# Nanobody variants against ribonuclease HII

The target was ribonuclease HII from Gammaproteobacteria.

Target sequence: MFMKFIQRKQYPNILLAGVDEAGRGPLAGPVVAAAVILDPAHCIHGLKDSKKLTALQRRSLFSKIRKHALAWSVASASVIEIDNINILQATFLAMQRAVAKLKISPQLILVDGNQSPKFSCESKAIIKGDDLVSAISAASIVAKVVRDRLMSMLDKRYPLYGFAQHKGYTTGKHIEALRIHGPCRIHRKHFAPVKESADFRQQQ

Starting nanobody, numbered sequentially along the chain: EVQLVESGGGLVQAGGSLRLFCAASGFTISKAHIAWLRQAPGKRREWVALILTNGTTFYADSVKDRFTISRDNAKNTVSLQMNSLKPEDTAIYFCARIPPEEGGLWGQGTQVTVSS

All structures here were modelled, so every effect on binding is a prediction and not a measurement.

## The CDR2 face and the target's N13–L15 and P40 loops

The first variant carried L50E, at a CDR2 leucine that only grazed the target's L15 and L70. It ranked far worse than the starting design, which stayed the running best. The glutamate variant could not be placed reliably on the target, perhaps because a charge is costly to bury beside leucines.

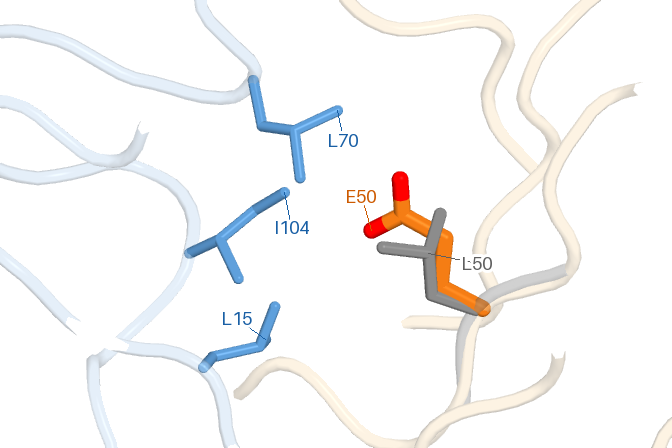
L50E laid onto the earlier design's pose, with the old side chain in gray, the new one in orange and target L15, L70 and I104 in blue. Dashes in these pictures mark polar contacts in a single prediction; only those that persist from model to model count as bonds in the text.

L52V+F58Y+I98L changed binder L52, which lay against target P40; F58, which covered target N13, I14 and L15; and CDR3's I98, which met target L70 and I104. The modelled interface improved, and this became the running best. V52 and Y58 kept their predecessors' partners, while L98 held only I104. Elsewhere, binder N54 reached target A41, and binder H33 stopped packing against target D39. All the swaps were conservative, and this variant could not separate their effects.

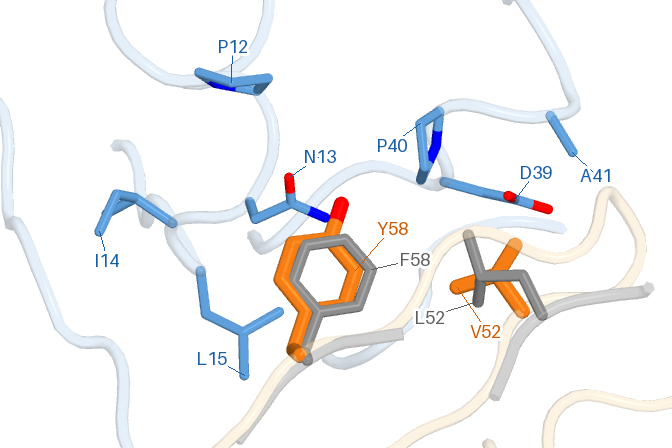
F58Y and L52V beside target N13, I14, L15 and P40.

In N54T+T56F+Y58L, the outgoing N54 rested on target A41, T56 brushed target N13, and Y58 lay along target N13–L15. The combination was expected to hurt badly. No dependable bound arrangement emerged, leaving no contacts from which to assign blame.

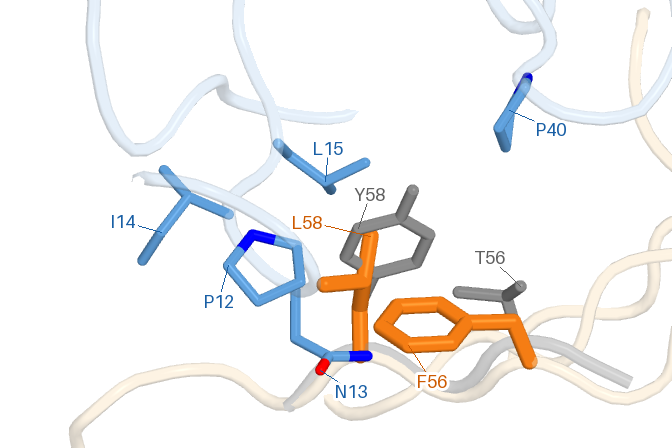
Y58L and T56F laid onto the earlier design's pose, near target N13, I14 and L15.

L50F+V52T+Y58H replaced the side chains that sat on target L15, P40 and N13–L15, respectively. This variant was expected to be a much weaker binder than the running best, and its position on the target was uncertain. Crowding at binder position 50 or added polarity at 52 and 58 could each have disturbed this largely nonpolar patch.

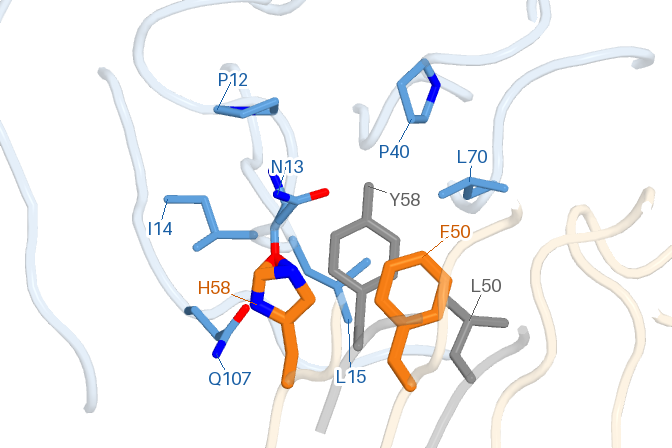
Y58H and L50F with target N13, I14, L15 and L70.

L50S+Y58H+P99I altered the binder's L50 and Y58, both on the target's N13–L15 stretch, along with CDR3's P99, which skimmed target A69 and L70. The set was predicted to be strongly deleterious. It gave no trustworthy complex. Serine offers little nonpolar surface and isoleucine lacks proline's backbone restraint, but no swap could be singled out.

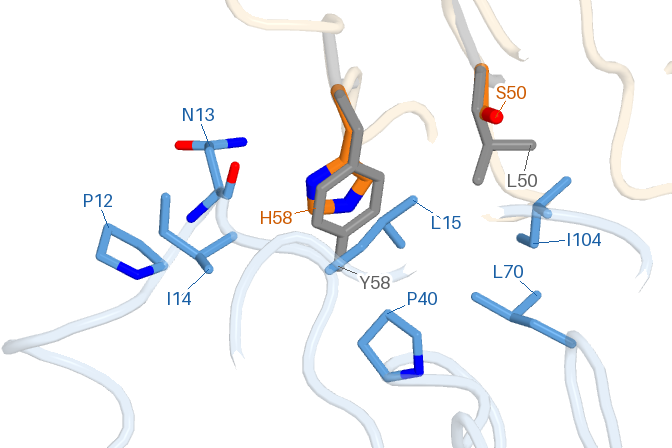
Y58H and L50S laid onto the earlier design's pose, near target N13, L15, L70 and I104.

V52F alone put an aromatic ring in place of the valine touching target P40. The modelled interface deteriorated sharply, and no binding mode was well supported. Since both leucine and valine had fitted here, the larger, rigid ring probably exceeded the available room.

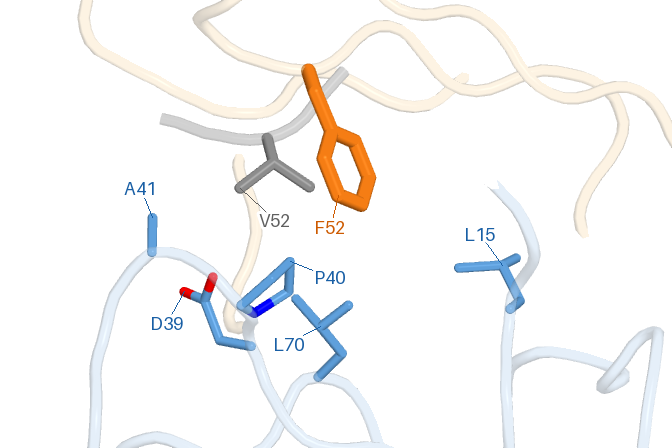
V52F beside target D39, P40, A41 and L70.

With L50V, the binder leucine resting on target L15 became shorter. The variant ranked far worse. V50 made only glancing contact with target I104, and the nanobody shifted, losing V52's contact with target P40 and T57's backbone hydrogen bond to target N13. Nonpolar character alone was apparently not enough, and leucine's reach and shape may have helped seat CDR2.

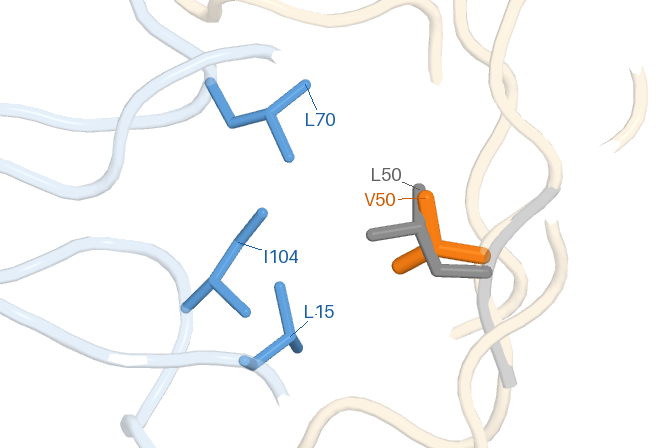
L50V among target L15, L70 and I104.

## CDR2 and the CDR3 prolines

V52I+Y58M+P100I involved binder V52 on target P40, Y58 on target N13–L15 and P100 on target K103. It was predicted to be about neutral and was not carried forward. I52 kept P40 and added target L70, M58 touched target N13, L15 and P40, and I100 stayed on K103. Binder T57 lost its backbone bond to N13. The new nonpolar side chains seemed to preserve enough packing, though gains and losses may have cancelled.

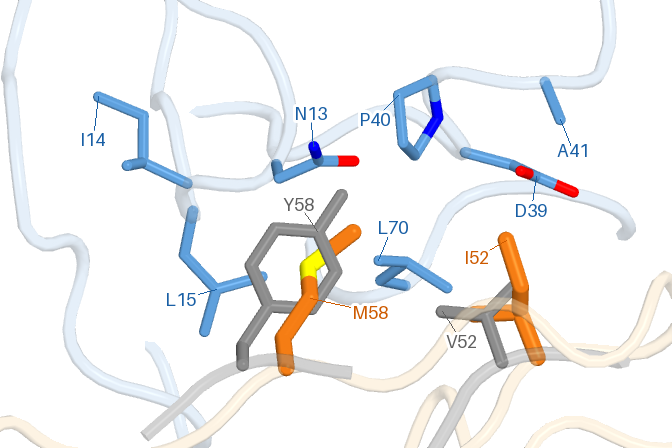
Y58M and V52I with target N13, L15, P40 and L70.

P99M changed only the proline that lightly touched target A69 and L70. This swap was expected to hurt greatly, and the nanobody could not be located with confidence. With so little direct contact to lose, the likelier cost was the proline ring's hold on the shape of CDR3.

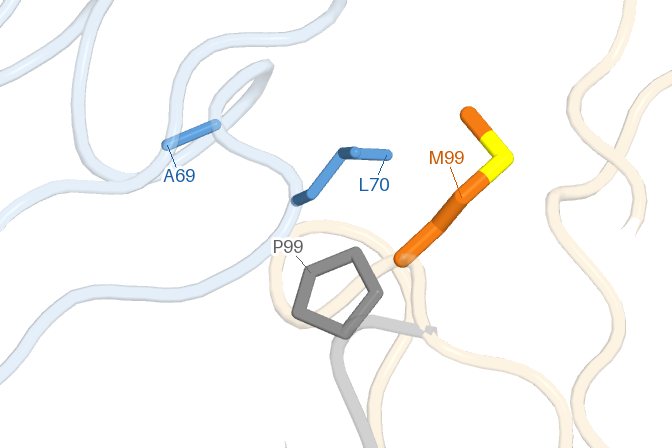
P99M laid onto the earlier design's pose, next to target A69 and L70.

Y58L, now on its own, exchanged the tyrosine spanning target N13, I14 and L15 for leucine. A much weaker binder was expected, with no reliable geometry for the complex. A short, branched side chain may be unable to lie along this loop as phenylalanine, tyrosine or the flexible methionine did.

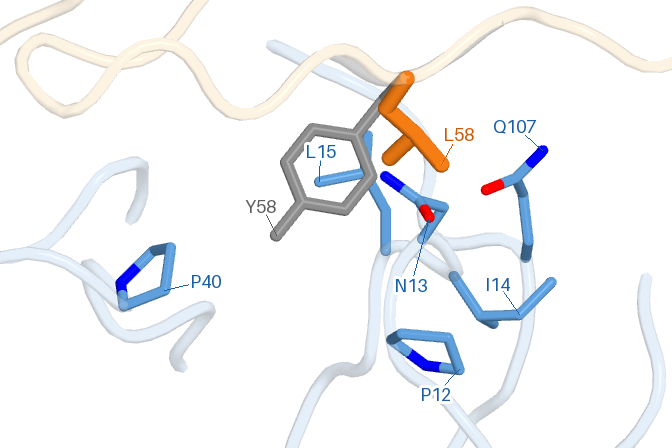
Y58L laid onto the earlier design's pose, facing target N13, I14 and L15.

T57D+Y58E+P100I replaced binder T57, whose backbone bonded to target N13, its neighbour Y58 on the same target loop, and P100 on target K103. The variant ranked far worse and yielded no credible placement. P100I had already appeared in a neutral combination, so suspicion fell more on the adjacent acids, which would be costly to strip of water against target I14 and L15.

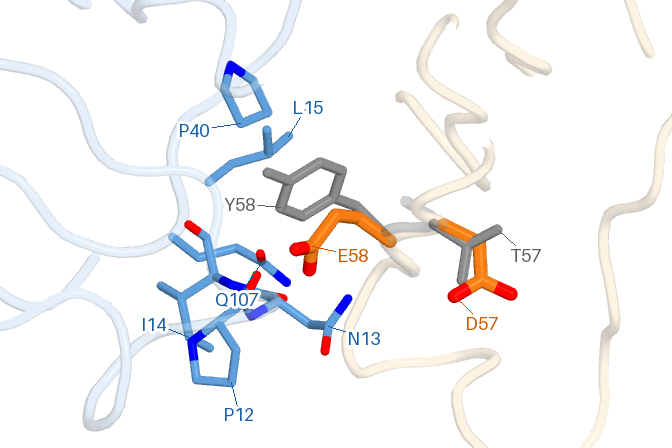
Y58E and T57D laid onto the earlier design's pose, by target P12, N13, I14 and L15.

Y58I put isoleucine where the tyrosine ring covered target N13–L15. It was predicted to be highly deleterious. I58 still touched the same residues, but binder T57's backbone bond to N13 disappeared. The neutral methionine variant had lost that bond too, so the contacts did not fully explain the drop. As with leucine, a branched shape may have fitted poorly.

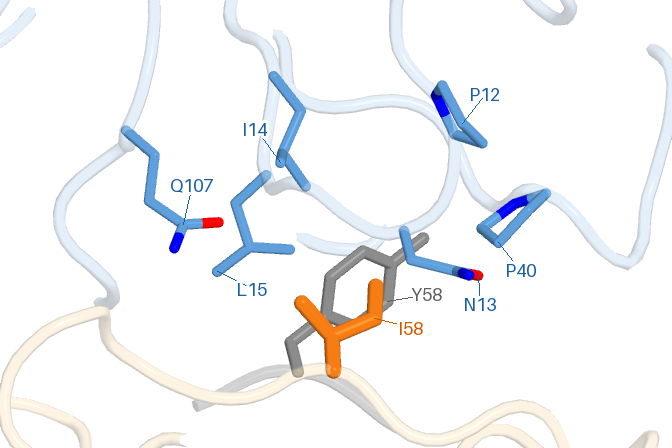
Y58I against target N13, I14 and L15.

## Around target D39, A41, L70 and I104

N54D turned the binder amide lying against target A41 into an acid of nearly the same shape. The modelled interface deteriorated severely, leaving the bound position unresolved. Alanine's side chain cannot offset a charge, so the new carboxylate or the loss of the amide's hydrogen-bond donor may have been responsible.

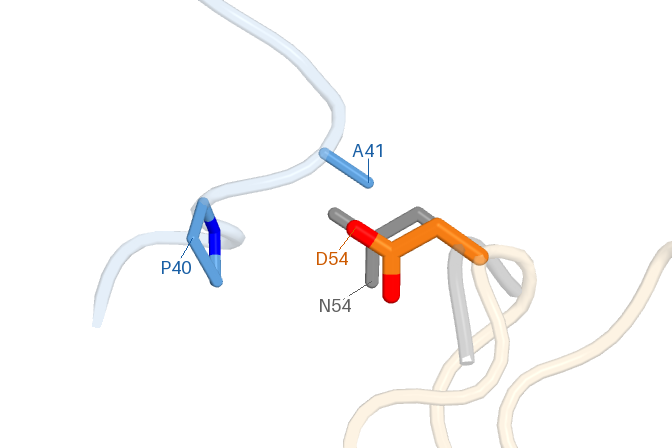
N54D beside target P40 and A41.

H33N+Y59S+L98I spanned all three CDRs. Binder H33 hydrogen-bonded to target D39 and leaned on target L70, Y59 bonded through its backbone to target Q107, and L98 touched target I104. The variant was expected to be a stronger binder and became the running best. N33 and S59 preserved those interactions, and I98 met both L70 and I104, while binder V52 lost its packing on target P40 and T57 its bond to target N13. Asparagine can donate a hydrogen bond as histidine does, and a backbone bond needs no ring, which may explain why the smaller residues fitted. The source of the gain was unclear from the contacts.

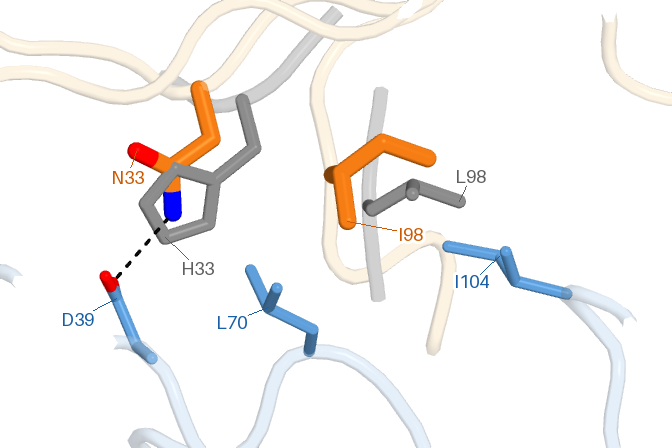
H33N and L98I with target D39, L70 and I104.

From that design, N33S+T57P+Y58W altered binder N33 at target D39 and L70, T57 in faint contact with target N13, and Y58 on target N13–L15. Together the swaps were expected to hurt substantially. S33 scarcely reached D39 or L70, P57 had no lasting partner, and W58 lay on target I14, L15 and P40, leaving N13. Framework residue W47 also stopped packing against target Q107. Serine was plausibly too short to bond to D39, though the proline and bulky tryptophan may have contributed.

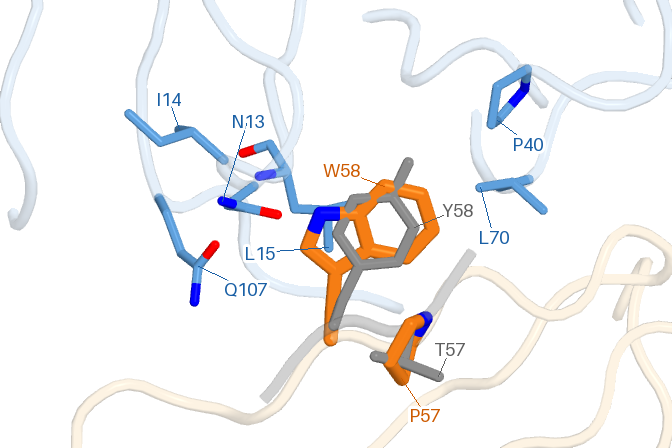
Y58W and T57P near target N13, I14, L15 and P40.

In L50F+Y58S+E101D, binder L50 had only grazed target L15 and L70, Y58 had covered target N13–L15, and E101 had lacked a consistent partner. The result ranked far worse than the running best, with no convincing fit to the target. Extra bulk at 50 and loss of the ring at 58 were plausible causes, but neither was isolated.

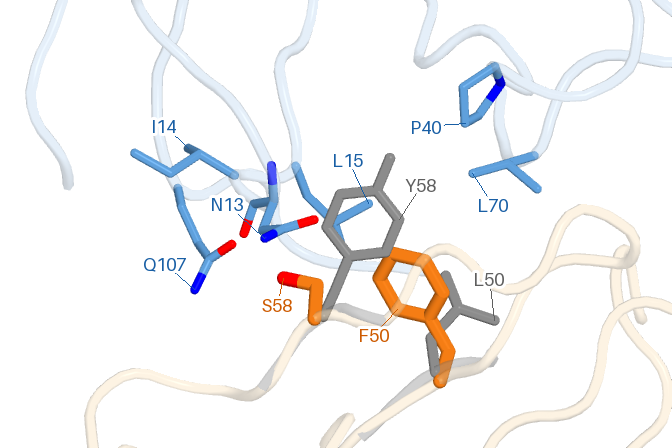
Y58S and L50F laid onto the earlier design's pose, with target N13, I14, L15 and L70.

N54S shortened the binder side chain that rested on target A41. The swap was predicted to be strongly deleterious. S54 hardly met A41, although binder T57 regained its backbone bond to target N13. Taken with N54D, this suggested that the site favored both asparagine's reach and its lack of charge.

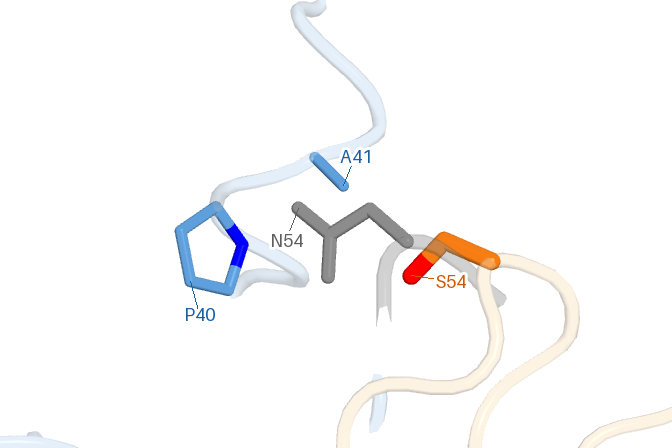
N54S next to target P40 and A41.

I98L moved the branch point of the CDR3 side chain lying on target L70 and I104. The modelled interface improved, and the swap was kept. L98 held the same partners, while binder W47 gained a hydrogen bond to target S105, V52 returned to target P40, and T57's backbone bonded to target N13 again. Leucine's shape may have let the whole face settle more snugly. This also suggested that the earlier gain from H33N+Y59S+L98I came from one or both of its first two swaps.

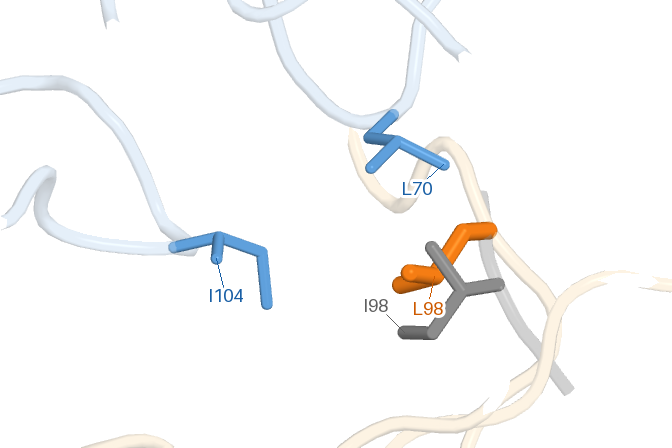
I98L beside target L70 and I104.

## The whole interface

The best design overall carried H33N+L52V+F58Y+Y59S+I98L. It ranked far better than the starting nanobody, and its interface was predicted with confidence.

Final sequence: EVQLVESGGGLVQAGGSLRLFCAASGFTISKANIAWLRQAPGKRREWVALIVTNGTTYSADSVKDRFTISRDNAKNTVSLQMNSLKPEDTAIYFCARLPPEEGGLWGQGTQVTVSS

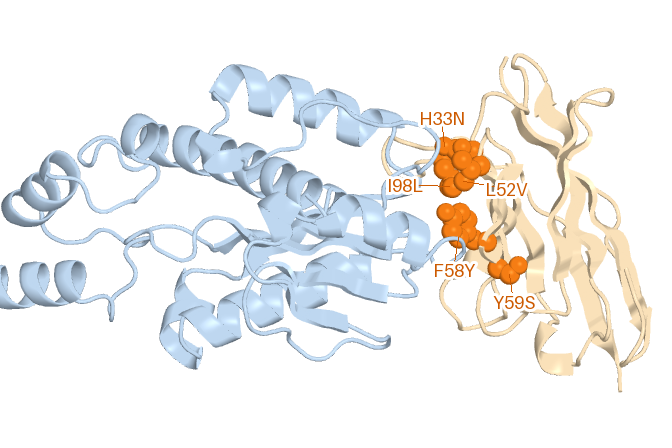
The final complex, with the target in pale blue, the binder in pale orange and the side chains that differ from the start as orange spheres.

The predictions favored closely fitted nonpolar packing on the target's L15, P40, L70 and I104. On the binder, that meant leucine at 50, leucine over isoleucine at 98, and a modest aliphatic residue such as valine at 52. Tyrosine at 58 suited the target's N13–L15 loop, with methionine tolerated in one combination. Asparagine was preferred at binder position 54, against target A41, and proline at 99.

Polar contacts surrounded this patch in the final model. Binder N33 bonded to target D39, and the backbones of binder T57 and S59 to target N13 and Q107, although the N13 bond did not track the outcomes. From the framework, W47 packed against target L15 and I104 and bonded to S105, R44 bonded to the backbone of target A100, and D61 to target Q107. In CDR3, E101 bonded to the backbone of target W72, and E102 formed a salt bridge with target R66. None of these binder residues was swapped alone, so their individual worth remained unknown.

The predictions favored avoiding acids at binder positions 50 and 54, shorter side chains at either, phenylalanine at 52, leucine or isoleucine at 58, and methionine at 99. Against this surface, a side chain's length and shape appeared to matter as much as its nonpolar character.